# A nanobody against a Propionibacteriales carrier domain

The target is a carrier domain-containing protein from Propionibacteriales, possibly just one domain of it. The binder is a nanobody with three binding loops, CDR1 to CDR3. All structures and binding changes described here are computed; none is measured.

Target sequence: MTLPTPDITSVTTQDAWDAELRSALDGLLADDALAAAFAAPDSDVFALGLDSVRAFELLDRLLDAGADIDFGEFTRRPTVSYLREQGLQIQP

Starting nanobody: QVQLQESGGGLVQPGGSLRLSCAASGSISRFFYAGWYRQDPGKGRELVALIFRVGIIEYAGSVKGRFTISRDNAKNTVYLEMSSLKPEDTAVYYCNAIRLRSGGRSEDFWGQGTQVTVSS

Computed backbone of the complex, before any changes:
Amino acid sequence: MTLPTPDITSVTTQDAWDAELRSALDGLLADDALAAAFAAPDSDVFALGLDSVRAFELLDRLLDAGADIDFGEFTRRPTVSYLREQGLQIQP
Amino acid sequence: QVQLQESGGGLVQPGGSLRLSCAASGSISRFFYAGWYRQDPGKGRELVALIFRVGIIEYAGSVKGRFTISRDNAKNTVYLEMSSLKPEDTAVYYCNAIRLRSGGRSEDFWGQGTQVTVSS
């Protein structure tokens, strides 16, 4: 299966995935923490205030958004950077 | 288990209109994106339109302004409304949908195709 040229499709896919991530995290972090998580995408979101209950909720929201993210992988790198990378896996 | 079924293809005169439907079975309403591709006789398959769950839409330049993609989540259906059809739009149109999966294992779903023929 071939998608459109990588430059165009990759940028659109990244924008769409970033929108899903922001929507899924909305309300699970305080507004300041949410902004910080995206401004410094390697930040540990547990350190920014995401507790374990809300982490399960995050991944459930992402599943509803069409993305099945492994909880174990997420907890090893609990960052926006890790989550963004999952949207770039269309070309493995 | 999840299946995509296209409908609405047919023969139409230049300048005419058609509406393609792509109905999903199962839990397909949870796709990251869905779209339409087409394959011309003697050419490769090309993207026509994409719609992301968040509502972002992308069109091939050749169809922008003439085609409209939309999605009805309640009916698990993606539509392609085609207007001002030209002979070069003649192709088999395929519905496609994607789920993301961590670890680089995205799930790719395809319909069987529906023929669109534009001729005088």
């Amino acid at each position: 299966m071939t998608l459109p040229t990588p430059d165009i499709t990759s940028v659109t896919t990244q924008d769409a995935w970033d929108a899903e991530l922001r929507s899924a995290l909305d309300g699970l972090l305080a507004d300041d923490a949410l902004a910080a998580a995206f401004a410094a995408p390697d930040s540990d979101v547990f350190a920014l205030g995401l507790d374990s209950v809300r982490a399960f909720e995050l991944l459930d929201r992402l599943l509803d958004a069409g993305a099945d993210i492994d909880f174990g992988e997420f907890t090893r790198r609990p960052t926006v950077s890790y989550l963004r990378e999952q949207g770039l896996q269309i070309q493995p | 288990q999840v299946q995509l079924q296209e409908s609405g293809g047919g023969l139409v005169q230049p300048g005419g209109s058609l509406r393609l439907s792509c109905a999903a079975s199962g839990s397909i309403s949870r796709f990251f994106y869905a779209g339409w591709y087409r394959q011309d006789p003697g050419k490769g398959r090309e993207l026509v339109a994409l719609i992301f769950r968040v509502g972002i839409i992308e069109y091939a330049g050749s169809v922008k302004g003439r085609f409209t993609i939309s999605r009805d989540n309640a009916k698990n259906t993606v539509y392609l409304e085609m207007s001002s059809l030209k002979p070069e739009d003649t192709a088999v149109y395929y519905c496609n949908a994607i789920r993301l999966r961590s670890g680089g294992r995205s799930e790719d779903f395809w319909g069987q195709g529906t023929q669109v023929t534009v001729s005088s």

The site spans the target's helical face from Ile8 to Glu20, a helix end and loop from Leu63 to Asp70, and the tail from Gln86 to Pro92. Numbering is sequential along each chain and follows no antibody scheme. Each round edits the nanobody and is compared with the reference, the best design so far.

## The helical face and the central loop

Round 1. Changing phenylalanine 52 to tyrosine and leucine 100 to valine would impair recognition of the target. True?

Result: Not true; predicted recognition improves, and this becomes the reference. In CDR2, Tyr52 keeps the ring's packing on target Thr12, Thr13 and Ala16 and adds a hydrogen bond to Thr13. In CDR3, Val100 retains leucine's contacts, including backbone pairing with target Gly66 and Asp68, and adds Gln86. Either edit could be responsible.

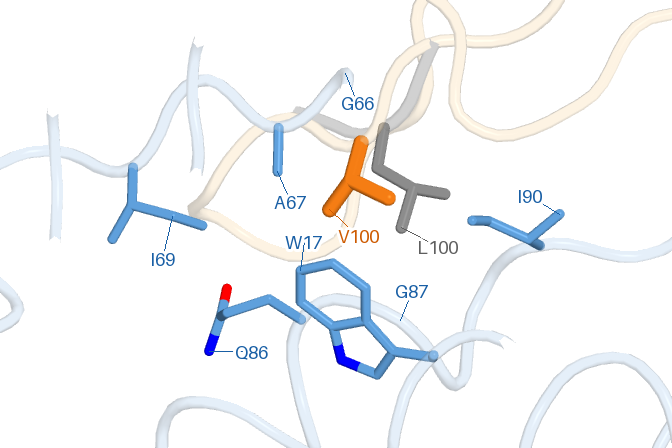
Leucine 100 to valine near target Trp17, Gln86 and Ile90, with the old side chain gray, the new one orange and target residues blue. Only one of the repeated predictions is pictured each time, with dashes for its possible hydrogen bonds; the text counts only contacts that most of the models share.

Round 2. Good or bad for binding: phenylalanine 32 to leucine with glutamate 58 to asparagine?

Result: Bad, by a wide predicted margin. In the reference, CDR1's Phe32 nestles among target Thr13, Ala16, Trp17, Glu20 and Ile90, while CDR2's Glu58 hydrogen-bonds to Thr12. Leucine may underfill that hollow and asparagine may fall short, but the variant has no reliable placement to inspect.

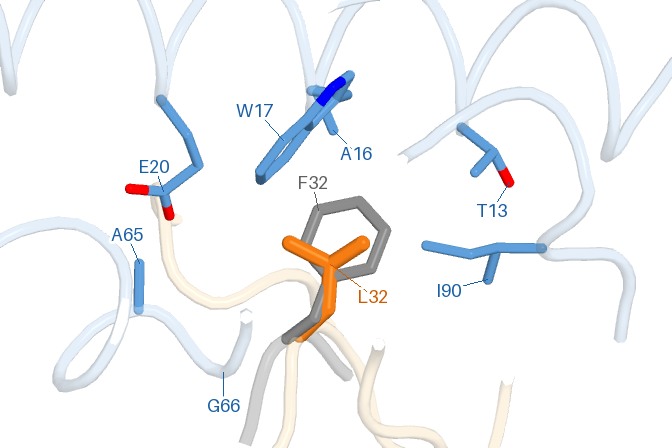
Phenylalanine 32 to leucine, with target Ala16, Trp17 and Ile90.

Round 3. Is the serine 102 to lysine variant going to bind the target worse?

Result: Yes, far worse in the prediction, with no dependable binding geometry. CDR3's Ser102 lies against target Ile69 and hydrogen-bonds to the backbone of Asp68 and Asp70. Lysine might seem suited to these acidic neighbours, but it probably cannot fit so close to the target's main chain.

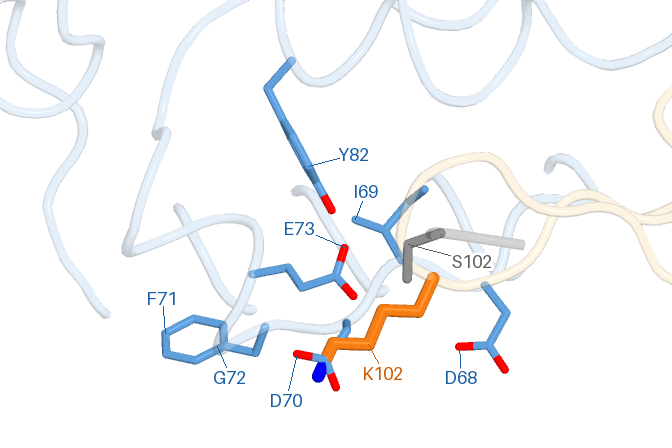
Serine 102 to lysine, overlaid on the reference pose beside target Asp68, Ile69 and Asp70.

Round 4. Does phenylalanine 32 to tyrosine impair binding to the target?

Result: Yes, predicted binding is severely impaired, and the complex cannot be modelled with confidence. Only a hydroxyl is added, which suggests that the hollow by target Trp17 lacks either room or a hydrogen-bond partner for it.

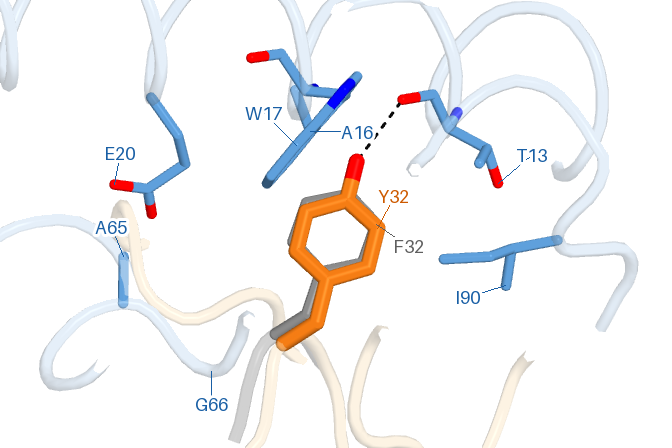
Phenylalanine 32 to tyrosine, with target Thr13, Trp17 and Glu20.

## The tail and the CDR1 side

Round 5. How does isoleucine 98 to leucine, with serine 106 to glutamine, change affinity for the target?

Result: It probably raises it, according to the prediction, and both CDR3 edits enter the reference. Leu98 rests on target Ile90, as isoleucine does. Gln106 brushes Gln89 as well as the Ile90 that serine grazes. A better fit along the tail is plausible, though such small contact changes explain little.

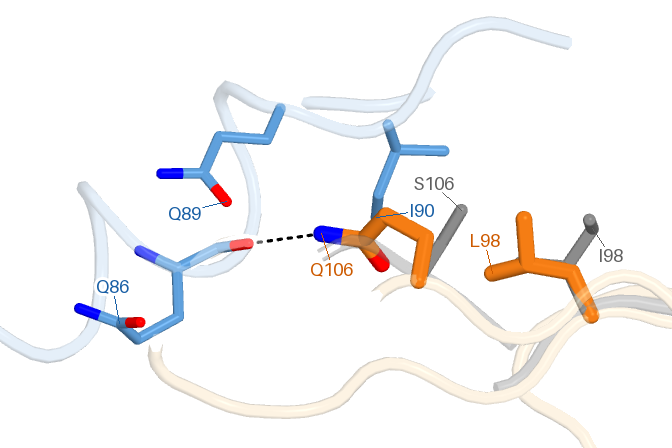
Isoleucine 98 to leucine and serine 106 to glutamine, near target Gln89 and Ile90.

Round 6. Changing phenylalanine 32 to tyrosine and arginine 53 to tryptophan would impair recognition. True?

Result: True; predicted recognition falls sharply, and no trustworthy arrangement emerges. CDR2's Arg53 forms a salt bridge with target Glu20 and a hydrogen bond to the Asp64 backbone. Tryptophan cannot supply that charge, but Tyr32 is already damaging alone, so tryptophan's share is unknown.

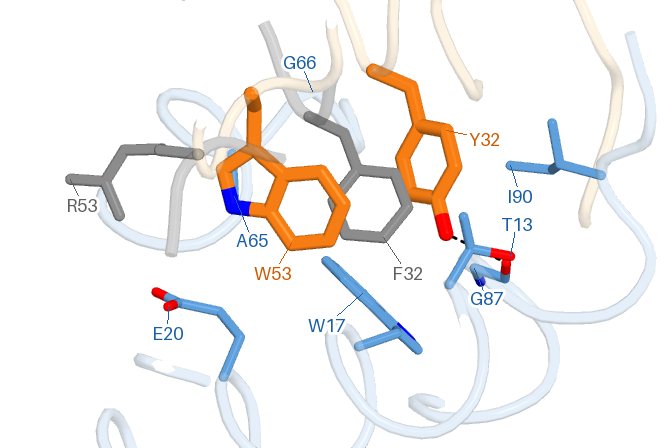
Phenylalanine 32 to tyrosine and arginine 53 to tryptophan, with target Trp17, Glu20 and Ala65.

Round 7. Good or bad for binding: phenylalanine 31 to tyrosine?

Result: Good, as predicted binding improves, and Tyr31 joins the reference. Either ring only skims target Ala65 and Gly66. Elsewhere, binder Val54 gains packing on Ala19 and Arg53 loses its bond to the Asp64 backbone. The contacts offer no clear reason for the gain.

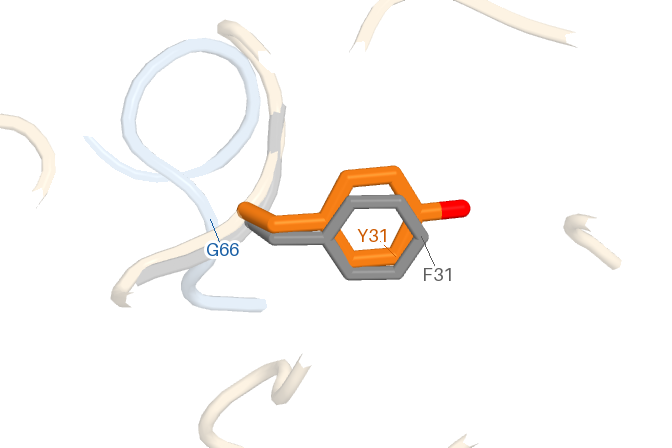
Phenylalanine 31 to tyrosine beside target Gly66.

Round 8. Is the tyrosine 33 to serine variant going to bind worse?

Result: No, it is expected to bind about equally, and the reference stays. CDR1's Tyr33 covers target Ile90 and Pro92, whereas serine makes no lasting contact. Binder Leu98 now reaches Pro92 and framework Tyr37 hydrogen-bonds to its backbone, which may compensate.

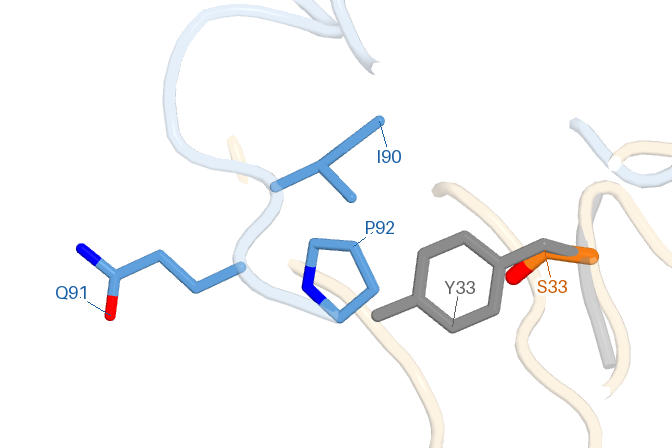
Tyrosine 33 to serine, with target Ile90, Gln91 and Pro92.

## Across the three binding loops

Round 9. Does tyrosine 52 to phenylalanine, with serine 102 to asparagine, impair binding?

Result: Yes, predicted binding is heavily impaired. Phe52 forfeits the hydrogen bond to target Thr13. Asn102 keeps the bonds to the target backbone and adds one to Glu73, but leaves Ile69, and binder Val100 loses Trp17. The larger side chain may displace CDR3, although the edits cannot be separated here.

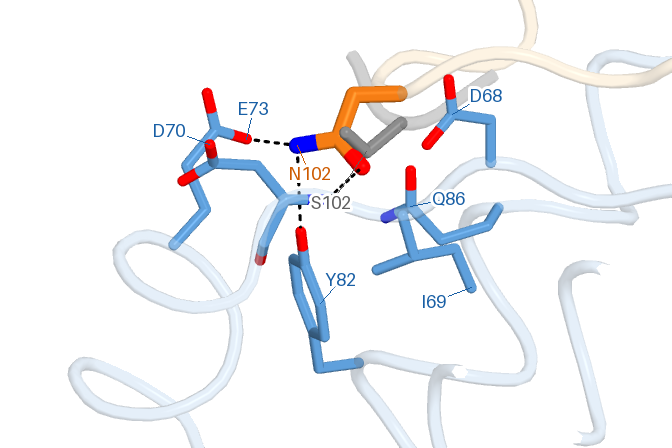
Serine 102 to asparagine, with target Ile69, Asp70 and Glu73.

Round 10. How does arginine 30 to asparagine change affinity?

Result: Predicted affinity is essentially unchanged, so the reference keeps Arg30. This CDR1 position trades a salt bridge with target Asp64 for a hydrogen bond to that residue's backbone. The charge appears dispensable when another polar contact replaces it.

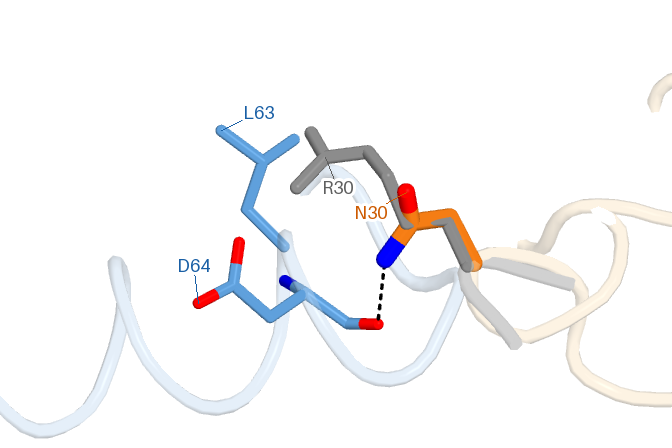
Arginine 30 to asparagine beside target Leu63 and Asp64.

Round 11. Changing phenylalanine 32 to leucine and glycine 103 to alanine would impair recognition. True?

Result: True, with a large predicted loss. Of the target residues surrounding Phe32, leucine reaches only Trp17, which binder Val100 no longer contacts. CDR3's Ala103 preserves glycine's backbone hydrogen bond to target Gln86. An underfilled hollow is the likelier cause, though alanine may contribute.

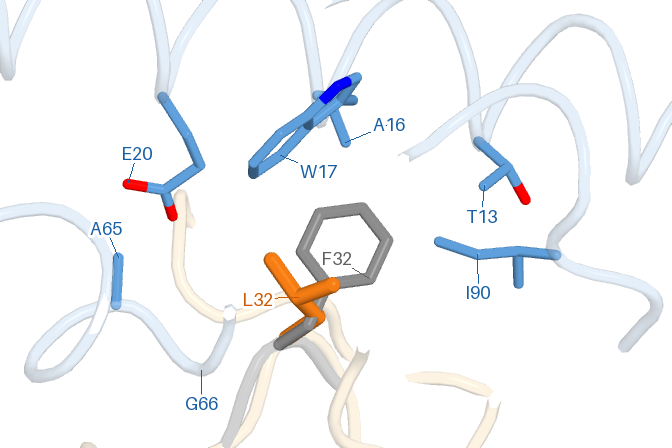
Phenylalanine 32 to leucine, with target Thr13, Ala16, Trp17 and Ile90.

Round 12. Good or bad for binding: tyrosine 31 to phenylalanine with tyrosine 52 to phenylalanine?

Result: Bad; predicted binding weakens. Position 31 keeps its faint contacts, while position 52 keeps its packing but loses the bond to target Thr13. Since Tyr31 helps on its own, that bond cannot take all the blame. The drop is smaller than in round 9, hinting that Asn102 does harm there.

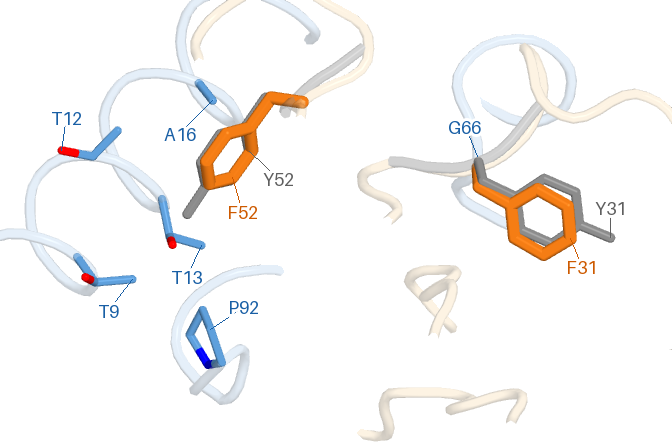
Tyrosines 31 and 52 to phenylalanine, with target Thr12, Thr13 and Gly66.

## The acidic residues and the rim

Round 13. Is the variant with serine 29 to arginine and arginine 53 to isoleucine going to bind worse?

Result: Yes, it is predicted to bind worse. CDR1's Arg29 turns a glancing contact with target Asp64 into a salt bridge, but Ile53 gives up Glu20 and retains only Ala65. Binder Phe32 also leaves Glu20, and Arg99 loses Leu63 and Gly66. The new bridge and added CDR3 contacts with the tail apparently do not compensate.

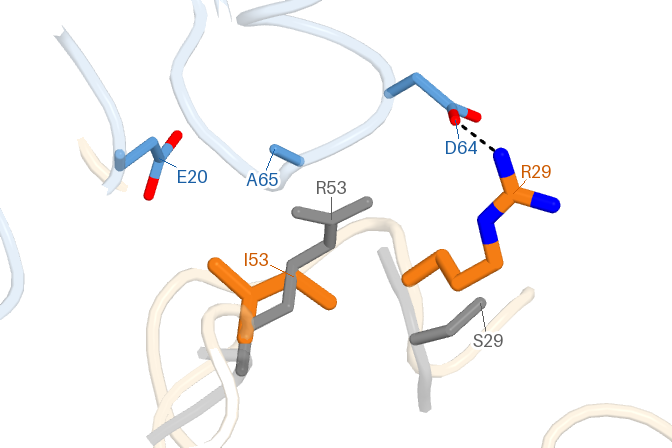
Serine 29 to arginine and arginine 53 to isoleucine, with target Glu20, Asp64 and Ala65.

Round 14. Does arginine 53 to proline, with glutamine 106 to arginine, impair binding?

Result: Yes, predicted binding is greatly impaired, and the nanobody's placement becomes uncertain. Proline cannot pair with target Glu20 and may distort CDR2. Arginine might also disrupt the hydrogen bond that binder Gln106 makes to the target's Gln91 backbone in the reference.

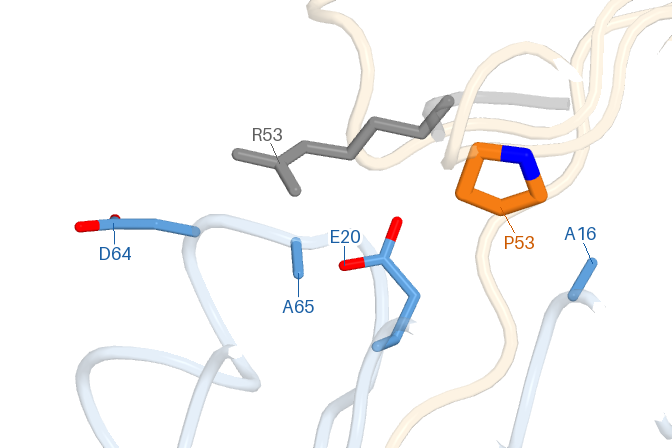
Arginine 53 to proline, overlaid on the reference pose near target Glu20 and Ala65.

Round 15. How does isoleucine 56 to methionine, with arginine 101 to lysine, change affinity?

Result: It probably leaves it unchanged, by the prediction, and neither edit is kept. CDR2's Met56 still lies on target Asp15 and Ala16 and extends to Thr12. CDR3's Lys101 loses arginine's packing on Asp68 but keeps the salt bridge. Preserving each position's chemistry seems sufficient.

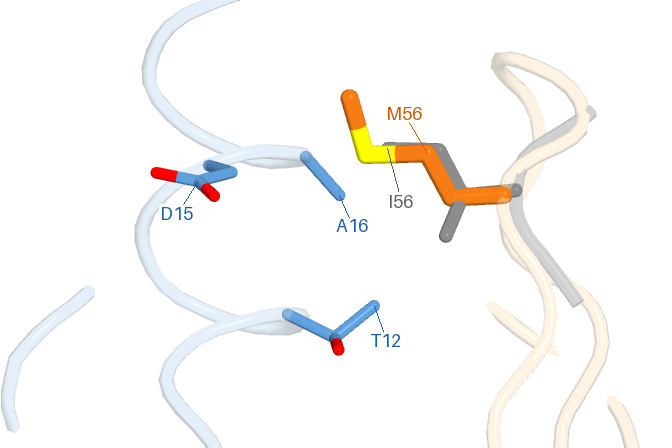
Isoleucine 56 to methionine, with target Thr12, Asp15 and Ala16.

Round 16. Changing arginine 30 to isoleucine and arginine 53 to lysine would impair recognition. True?

Result: True; recognition is predicted to suffer badly. Ile30 loses the salt bridge to target Asp64 and merely grazes that region. Lys53 still lies against Glu20 and Ala65 and gains a bond to the Asp64 backbone, but the Glu20 salt bridge disappears. Losing both ion pairs may be too costly.

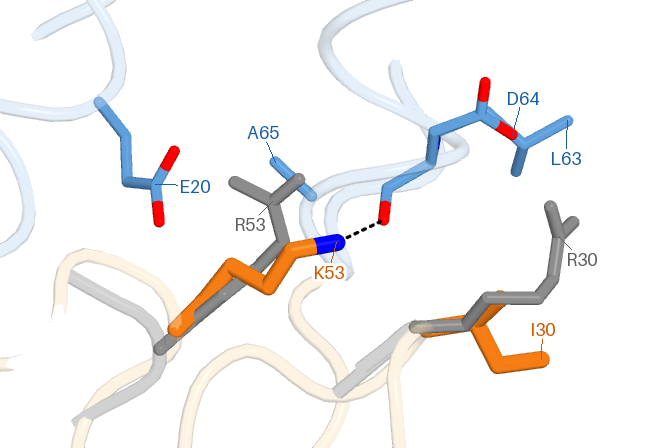
Arginine 30 to isoleucine and arginine 53 to lysine, with target Glu20 and Asp64.

Round 17. Good or bad for binding: leucine 50 to lysine?

Result: Bad, with a steep predicted decline. CDR2's Leu50 rests against target Pro92, while lysine finds no stable partner. Binder Tyr33 also loses Pro92, and Val100 loses Trp17. A charge in this nonpolar spot probably unsettles the wider interface.

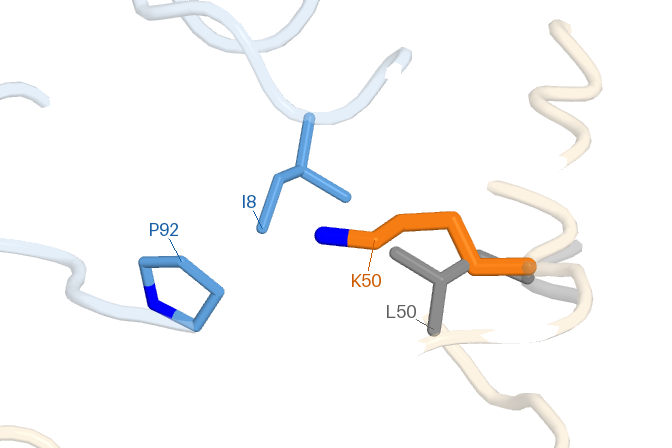
Leucine 50 to lysine, with target Ile8 and Pro92.

Round 18. Is the variant with leucine 50 to phenylalanine and leucine 98 to serine going to bind worse?

Result: Yes, much worse as modelled. Phe50 maintains contact with target Pro92, but Ser98 loses Ile90, and binder Arg99 loses its bond to the Leu63 backbone, despite new contacts along the tail. Lost hydrophobic cover on Ile90 is a plausible cause, though the bulkier Phe50 may also matter.

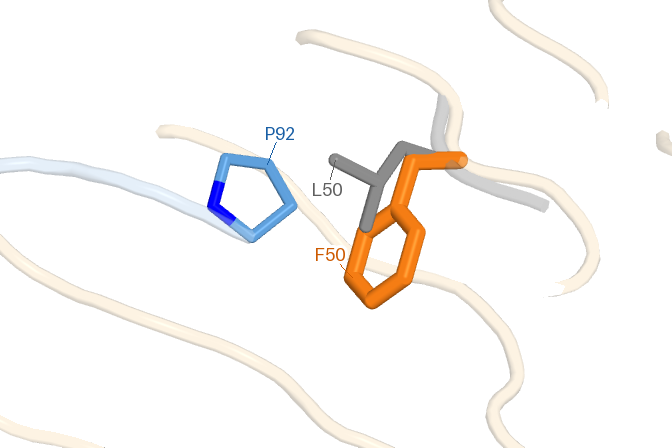
Leucine 50 to phenylalanine beside target Pro92.

## The whole interface

The best design is the reference from round 7, carrying Tyr31, Tyr52, Leu98, Val100 and Gln106. It is predicted to bind far better than the starting nanobody, with a confidently modelled interface.

Final nanobody: QVQLQESGGGLVQPGGSLRLSCAASGSISRYFYAGWYRQDPGKGRELVALIYRVGIIEYAGSVKGRFTISRDNAKNTVYLEMSSLKPEDTAVYYCNALRVRSGGRQEDFWGQGTQVTVSS

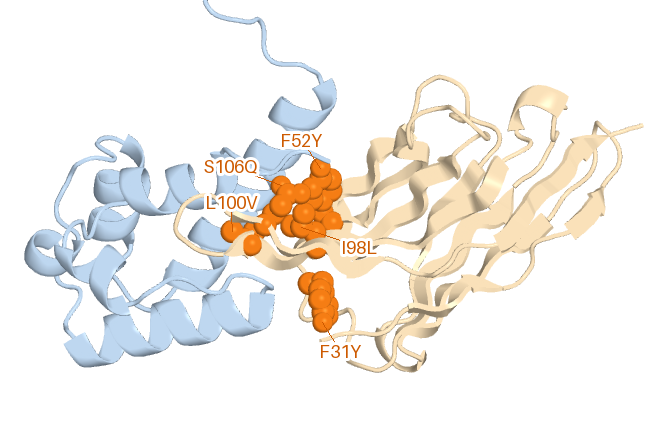
The final complex, with the target pale blue, the nanobody pale orange and side chains that differ from the start as orange spheres.

On the helical face, the predictions favor phenylalanine at binder position 32, filling the hollow by target Trp17. They also favor tyrosine at 52, bonded to Thr13, and arginine at 53, paired with Glu20, though the evidence for both comes from combined edits.

Along the central loop, they favor CDR3 backbone pairing with target Gly66 and Asp68, with valine at binder position 100 and a small serine at 102. Along the tail, they favor leucines at 50 and 98 against target Pro92 and Ile90, accompanied by Gln106. Tyrosine is preferred at 31, for unclear reasons.

Binder positions 30, 33, 56 and 101 have some freedom, as asparagine, serine, methionine and lysine respectively leave predicted binding about level. The clearest things to avoid are tyrosine at 32 and lysine at 50 or 102, each costly alone. Every variant that replaces Arg53, shrinks Phe32 or puts serine at 98 is also predicted to bind worse, even when it gains contacts elsewhere.